# A minibinder against a mosquito galectin

A phenylalanine on a strand near the end of the target chain lay within the site studied here, flanked by a threonine and a lysine. The target was a galectin from Culicinae mosquitoes, possibly a single domain, and the binder was a 64-residue minibinder. All structures were modeled, so every effect on binding is a prediction rather than a measurement.

Target sequence: MSDRAFRAYLPTKPKSGDEILLRAKLKDDAVRFSVNFCLSRPEGISECHSPPHIAYHFRTDFFDNEESVTIHNWKNGGFWQAEIEEPNNWISDRSAVFCLIFRFHEEYIKVFAEDTQHTPDYEFEHQYPMEAIKMIELWDDFEYVEELTFKYNRS

Starting binder: MKKLTKEIPVDKPVRDLDYLVKLAQEFIKSEGISYPEEVIIRPDEDNPDGSKLIITFDIEELEN

In silico complex, binder last:
Amino acid sequence: MSDRAFRAYLPTKPKSGDEILLRAKLKDDAVRFSVNFCLSRPEGISECHSPPHIAYHFRTDFFDNEESVTIHNWKNGGFWQAEIEEPNNWISDRSAVFCLIFRFHEEYIKVFAEDTQHTPDYEFEHQYPMEAIKMIELWDDFEYVEELTFKYNRS
Amino acid sequence: MKKLTKEIPVDKPVRDLDYLVKLAQEFIKSEGISYPEEVIIRPDEDNPDGSKLIITFDIEELEN
């Protein structure tokens, strides 16, 4: 069963150089989690349903007998688009707090597994204007959030 | 510009992220903060059912 664990509206419209840091813990038996950067929720849509417009979807699926995978995608009008799948190089240990850093850039959302100053581990090309992103939602098998930090580029 | 950091304990768990972010926004607005730098939301280590907001921002220095 898919379920929203946490949601936060962004305090300001994203701009290039802004960054969101997430430290969180998954359930020990987690089979999936996702982070969604969502546009405004249309009026009349239940809070229990995912938004029909997701600017960036980051998901990791864990399997008993297969290598876990990470999926990058977006959602337009309720329809998932062309996903990109890679081996999971993000979450090595479901029993530990993990870190994901999302840095906004003119053409990409840059994603880092660690607090580094160098090359992002993934870049997702914007499909919606980044300024249209209104909220971050954490879905499925999160146990708790250790830290959510908004850093602003004030240039 | 002078940099300030404000720590605000909140008697709500981090699970209520939407509430906590809104509280941070209201603080920024009510204090007239034009230049927020960082907003941190984390559990309050002194209150297991609570959270801590840590807001870093610039203010204009007043003329002496």

At the start, the binder's second strand paired with the target strand carrying Phe150, while its first helix lay against the target's Phe6 to Pro11. Each candidate was made by mutating the incumbent, the best binder so far, and was compared with it.

## Candidate 1

Glutamate went in place of Arg42, a second-strand residue that had rested against the target's Glu147. The models suggested that this may render the binder less potent at binding than the incumbent. The new carboxylate sat near that of Glu147, so repulsion probably replaced a compatible pairing. Arg42 stayed.

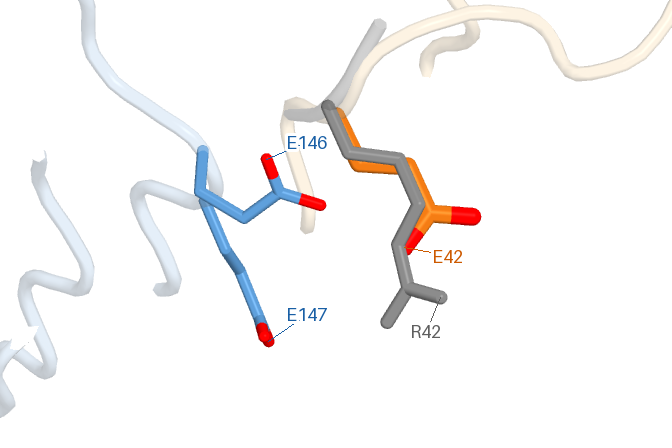
Glutamate in place of Arg42 near Glu146 and Glu147, with the old side chain gray, the new one orange and target residues blue. These views use one predicted model apiece and draw its polar contacts as dashes; a bond that most other predictions lack is treated as absent in the text.

## Candidate 2

Isoleucine went in place of Leu17, which had packed from the first helix against the target's Phe6 and Leu148. It seemed from the prediction that this variant bound less strongly than the incumbent. Ile17 kept both contacts and added the target's Arg7 and Ala8, but the binder's Val21 lost the target's Phe150. Branching close to the backbone may have shifted how the helix sat. Leucine was retained.

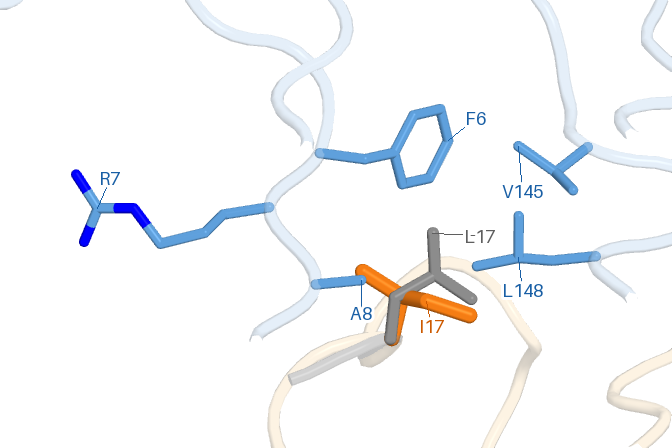
Isoleucine in place of Leu17, with the target's Phe6, Arg7, Ala8, Val145 and Leu148.

## Candidate 3

Leucine went in place of Ile41, whose backbone had hydrogen-bonded to that of the target's Leu148. With the incumbent as the baseline, the mutation lowered predicted affinity. Leu41 kept the bond and also packed against Leu148, while the binder's Val21 traded the target's Phe150 for Tyr9. Isoleucine, which favors strands, may have supported the surrounding packing better, and it was kept.

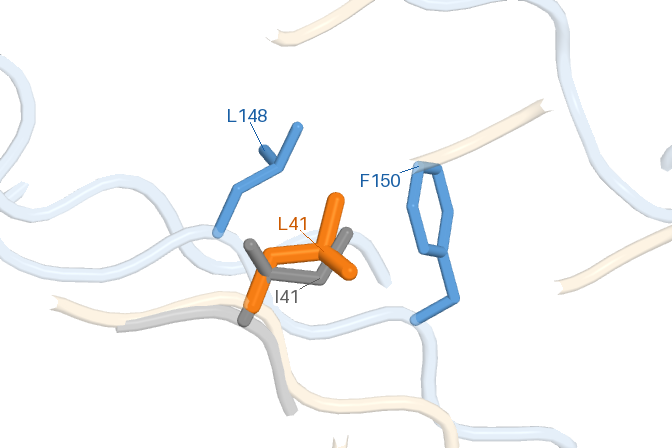
Leucine in place of Ile41, beside the target's Leu148 and Phe150.

## Candidate 4

Leucine went in place of Glu37, which had begun the second strand with a backbone hydrogen bond to the target's Tyr152. The variant's modeled grip on the target was tighter than before. Leu37 preserved the bond and lay against the target's Arg154. An uncharged side chain may have been easier to shelter at this end of the paired strands, though the contacts did not settle the cause. This became the incumbent.

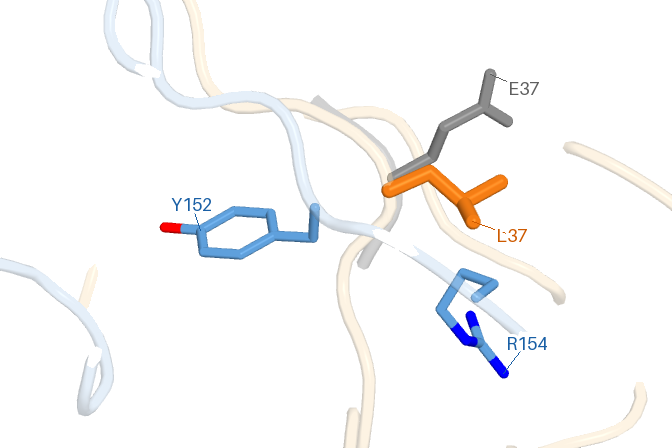
Leucine in place of Glu37, with the target's Tyr152 and Arg154.

## Candidate 5

This candidate carried tyrosine in place of Leu17 and leucine in place of Glu61. Leu17 had touched the target's Phe6 and Leu148, and Glu61, in a loop, had formed a salt bridge with the target's Arg154. The binder was now predicted to bind much less readily. No reliable bound arrangement emerged. Crowding by the ring or loss of the salt bridge could have been responsible, and both mutations were dropped.

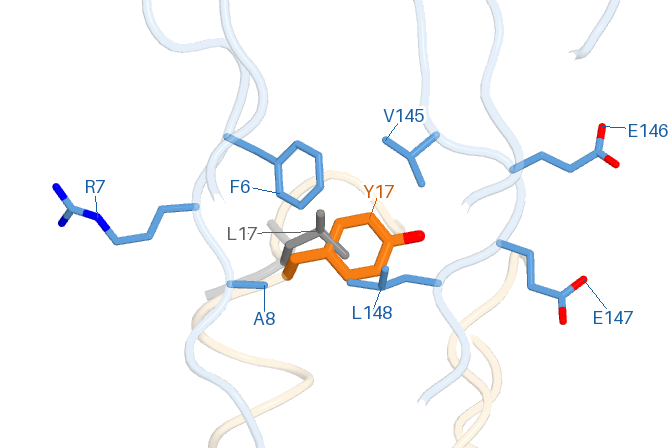
Tyrosine in place of Leu17, among target residues including Phe6, Ala8 and Leu148.

## Candidate 6

Asparagine went in place of Ile41, the backbone partner of the target's Leu148. By prediction, this may render the binder far less potent at binding than the incumbent. The model could not place the binder with confidence. Asparagine is polar and a poor strand former, so this result, like the leucine one, suggested a need for a hydrophobic side chain branched near the backbone. Ile41 remained.

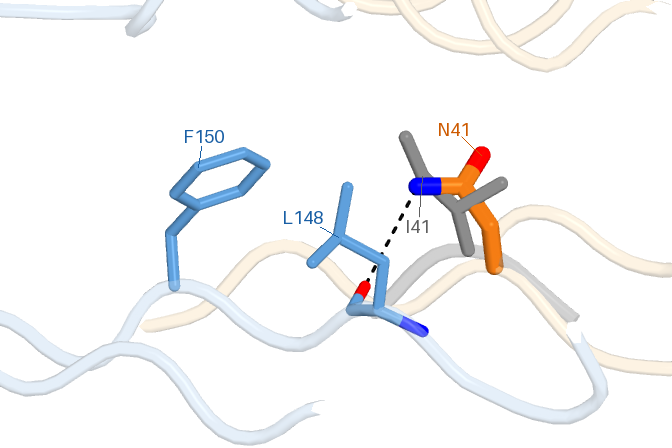
Asparagine in place of Ile41, with the target's Leu148 and Phe150.

## Candidate 7

Tyrosine went in place of Val14, a loop residue that had leaned on the target's Val145. It seemed that the modeled variant bound much less strongly than the incumbent. The ring reached the target's Tyr144 as well as Val145, but the binder's Leu17 lost the target's Leu148. The added bulk may have pushed the start of the helix out of position. The mutation was discarded.

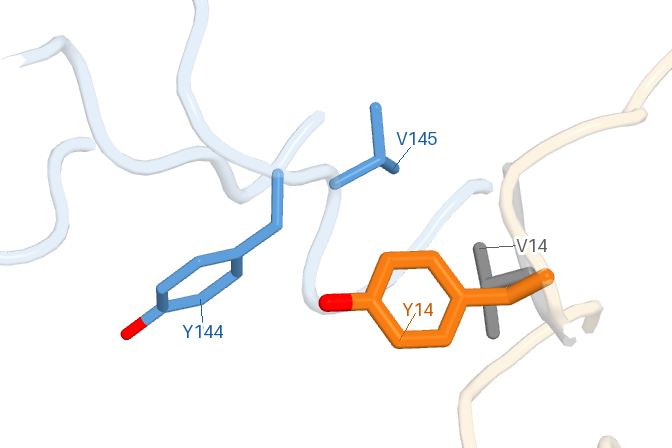
Tyrosine in place of Val14, beside the target's Tyr144 and Val145.

## Candidate 8

Valine went in place of Gln25, a first-helix residue that had touched the target's Pro11 and hydrogen-bonded to the backbone of Leu10 and Pro11. Against the incumbent baseline, the mutation raised computed affinity. Val25 gave up the hydrogen bonds and kept only the packing on Pro11. A compact hydrocarbon probably suited the proline ring better than a flexible amide that had to shed water to bind. Val25 was carried forward.

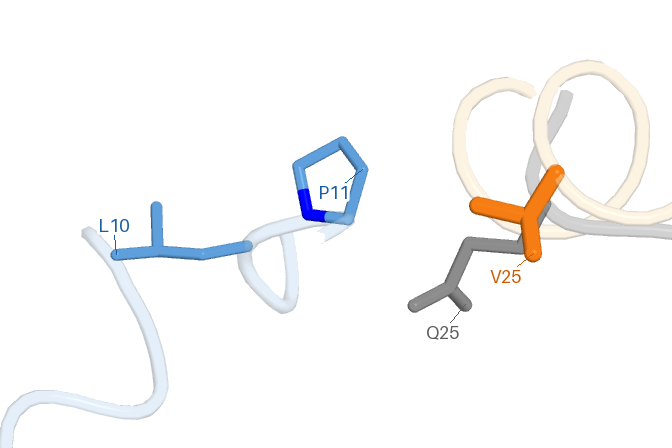
Valine in place of Gln25, with the target's Leu10 and Pro11.

## Candidate 9

Glutamate went in place of Tyr35, and isoleucine in place of Val39. Tyr35, in a loop, had touched the target's Arg154, while Val39 had packed against the target's Phe150 and paired with its backbone. The variant's predicted grip was far tighter than before.

Glu35 made no lasting contact with the target. Ile39 kept both Phe150 interactions and also reached the target's Pro11 and Tyr152, and the binder's Asp18 gained a hydrogen bond to the target's Tyr9 backbone. The extra methyl group plausibly filled a hydrophobic gap, although the two mutations' effects were not separated. Both entered the incumbent.

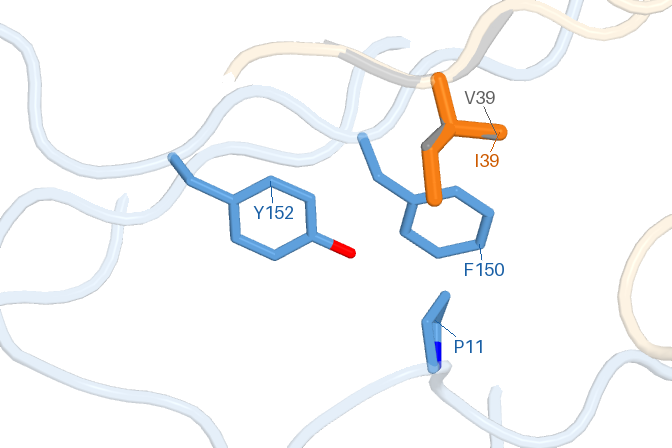
Isoleucine in place of Val39, among the target's Pro11, Phe150 and Tyr152.

## Candidate 10

Alanine went in place of Lys22, and aspartate in place of Glu38. Lys22 had only grazed the target's Tyr9, and Glu38 had rested on the target's Thr149. The binder was now expected to bind less readily.

Ala22 had no persistent target contact, and Asp38 left Thr149, merely brushing the target's Phe150 and Lys151. The binder's Asp18 exchanged its Tyr9 hydrogen bond for a salt bridge with the target's Arg7. Shorter reach at either mutated position may have mattered. Neither mutation was kept.

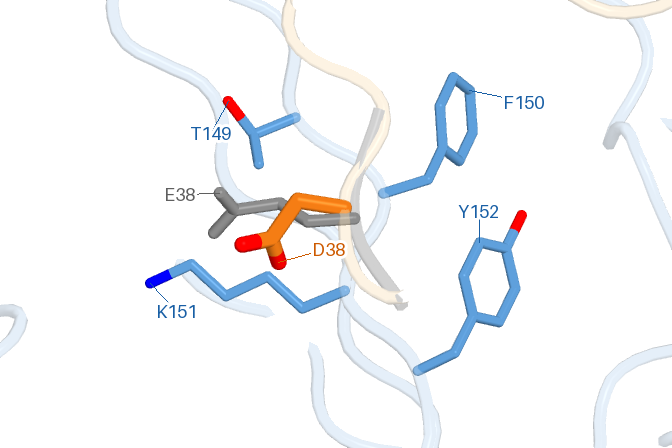
Aspartate in place of Glu38, along the target's Thr149, Phe150, Lys151 and Tyr152.

## Candidate 11

Leucine went in place of both Ile40 and Pro43. Ile40 had lain across the target's Glu147 and Thr149, and Pro43 against its Glu146. The calculations indicated that the pair may render the binder less potent at binding than the incumbent.

Leu40 kept the same neighbors, and Leu43 formed a backbone hydrogen bond with Glu146. However, the binder's Val14 lost the target's Val145, which Leu17 took up, and its Pro36 lost the target's Tyr152. The binder may have settled differently along the strand. The incumbent stood.

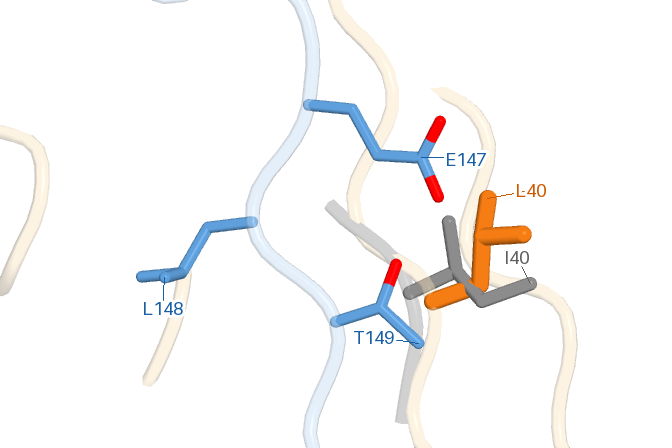
Leucine in place of Ile40, with the target's Glu147, Leu148 and Thr149.

## Candidate 12

Arginine went in place of Glu38, and valine in place of Ile39. Glu38 had touched the target's Thr149, while Ile39 had packed against its Pro11, Phe150 and Tyr152. It seemed from the model that this variant bound far less strongly than the incumbent.

Arg38 touched the target's Thr149 and Lys151, bringing two positive groups together, and Val39 retained only the backbone bond to Phe150. The binder's Val14, Arg15 and Pro36 also lost contacts, though others formed. Repulsion and lost hydrophobic packing were both plausible causes. The pair was set aside.

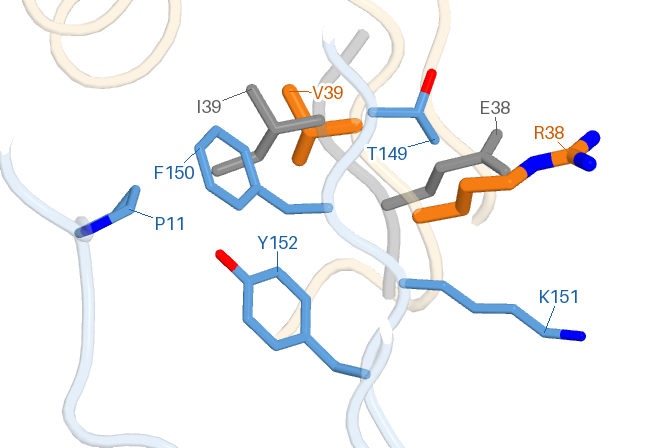
Valine in place of Ile39 and arginine in place of Glu38, with the target's Pro11 and Thr149 through Tyr152.

## Candidate 13

Isoleucine went in place of Pro43, which had packed against the target's Glu146. Relative to the incumbent, this lowered predicted affinity. Ile43 touched the target's Val145 and hydrogen-bonded to the Glu146 backbone, as leucine had, using an amide hydrogen that proline lacks. Yet the binder's Val14, Arg15 and Pro36 lost the target's Val145, Phe6 and Tyr152, respectively. Proline's rigidity may have been worth more than the added bond, and Pro43 stayed.

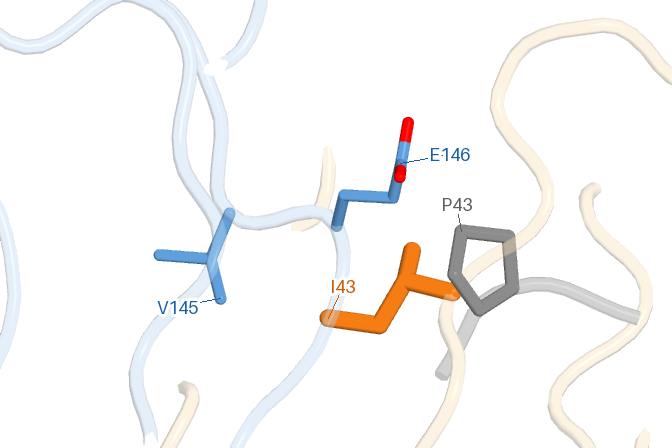
Isoleucine in place of Pro43, beside the target's Val145 and Glu146.

## Candidate 14

Asparagine went in place of Leu17, and glutamate in place of Asp18. In the incumbent, Leu17 had packed against the target's Ala8 and Leu148. Asp18 had touched the target's Ala8 and Tyr9 and hydrogen-bonded to the backbone at Arg7 and Tyr9. The variant's computed grip was much looser than before.

Asn17 kept only Ala8, Glu18 kept only its packing on Tyr9, and the binder's Arg15 lost the target's Phe6. Losing a hydrophobic contact and two hydrogen bonds together probably unseated the helix. Both mutations were rejected.

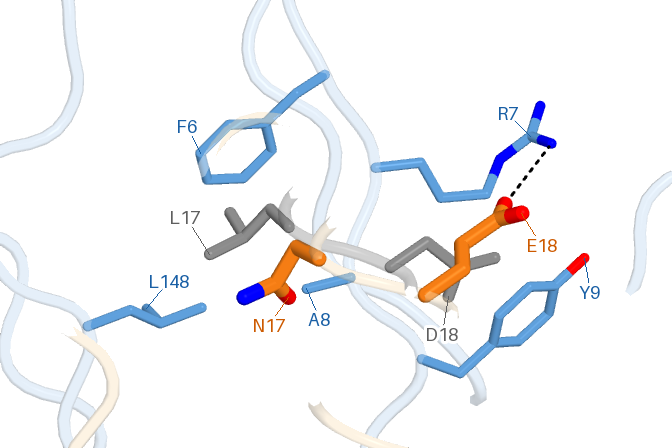
Glutamate in place of Asp18 and asparagine in place of Leu17, with the target's Phe6 through Tyr9 and Leu148.

## Candidate 15

Glutamine went back in place of Val25, which had rested on the target's Pro11. The binder was now predicted to bind less readily. Gln25 touched Pro11 and regained a hydrogen bond to its backbone, and the binder's Asp18 formed a salt bridge with the target's Arg7. These polar gains apparently did not match valine's nonpolar fit, in agreement with candidate 8. Valine was retained.

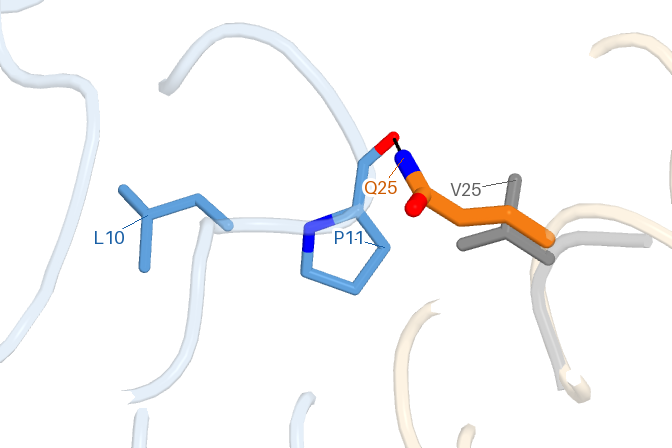
Glutamine in place of Val25, with the target's Leu10 and Pro11.

## Candidate 16

Proline went in place of Ile40, which had spanned the target's Glu147 and Thr149. According to the models, this may render the binder far less potent at binding than the incumbent. No dependable complex was found. Proline removes a backbone hydrogen-bond donor and kinks a strand, so it probably disrupted the segment that paired with the target. Ile40 remained.

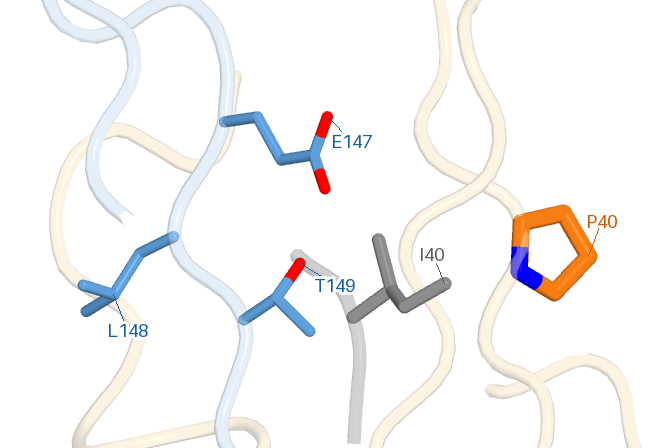
Proline in place of Ile40, laid onto the earlier design's pose beside the target's Glu147, Leu148 and Thr149.

## Candidate 17

Alanine went in place of Val14, and glutamate in place of Leu37. Val14 had touched the target's Val145, and Leu37 had paired with the backbone of the target's Tyr152. It seemed from the prediction that this variant bound far less strongly than the incumbent.

Ala14 made no stable target contact, and the binder's Pro36 lost Tyr152. Glu37 kept the backbone bond and touched the target's Arg154, so that contact alone was unlikely to explain leucine's earlier advantage. Undoing candidate 4 probably contributed, and alanine may have been too small. Neither mutation was adopted.

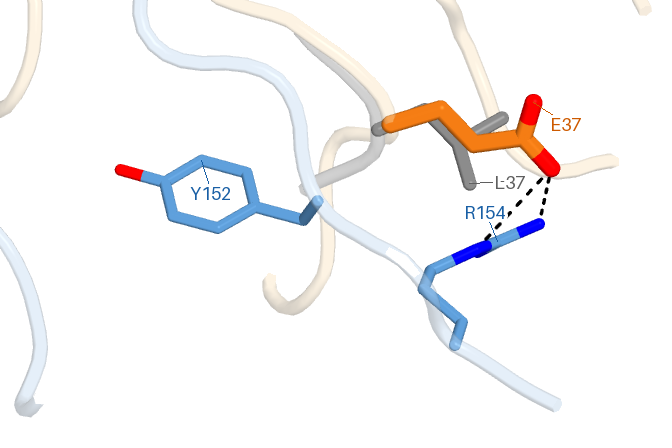
Glutamate in place of Leu37, with the target's Tyr152 and Arg154.

## The best design and what the target favored

Candidate 9 was the best overall, with a confidently modeled interface and far stronger predicted binding than the start. It carried valine in place of Gln25, glutamate in place of Tyr35, leucine in place of Glu37 and isoleucine in place of Val39.

Final binder: MKKLTKEIPVDKPVRDLDYLVKLAVEFIKSEGISEPLEIIIRPDEDNPDGSKLIITFDIEELEN

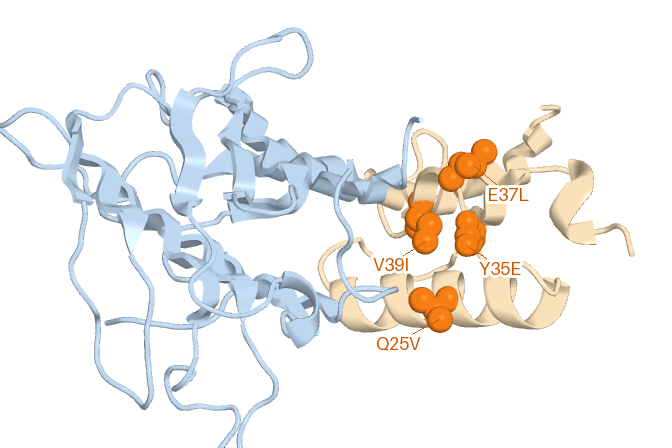
The final complex, with the target pale blue, the binder pale orange and side chains that differ from the start as orange spheres.

The predictions favored an unbroken binder strand, with positions 37, 39 and 41 hydrogen-bonded to the backbone of the target's Tyr152, Phe150 and Leu148. They preferred leucine at 37, isoleucine at 41 and proline at 43. The best design also had isoleucine at 39, reaching the target's Pro11, Phe150 and Tyr152, and at 40, across its Glu147 and Thr149.

Along the binder's first helix and the preceding loop, the models favored modest hydrophobic side chains: Val14 against the target's Val145, Leu17 against its Ala8 and Leu148, and Val25 against its Pro11. The binder's Val21 added packing on Pro11 and Phe150, and Asp18 supplied hydrogen bonds to the target's backbone.

The predictions argued against an acid at binder position 42, proline at 40, a polar residue at 41 and a bulky ring at 14. Less directly, from paired mutations, they discouraged tyrosine or asparagine at 17 and aspartate or arginine at 38. Added contacts and hydrogen bonds were generally not favored when they came at the expense of existing hydrophobic packing.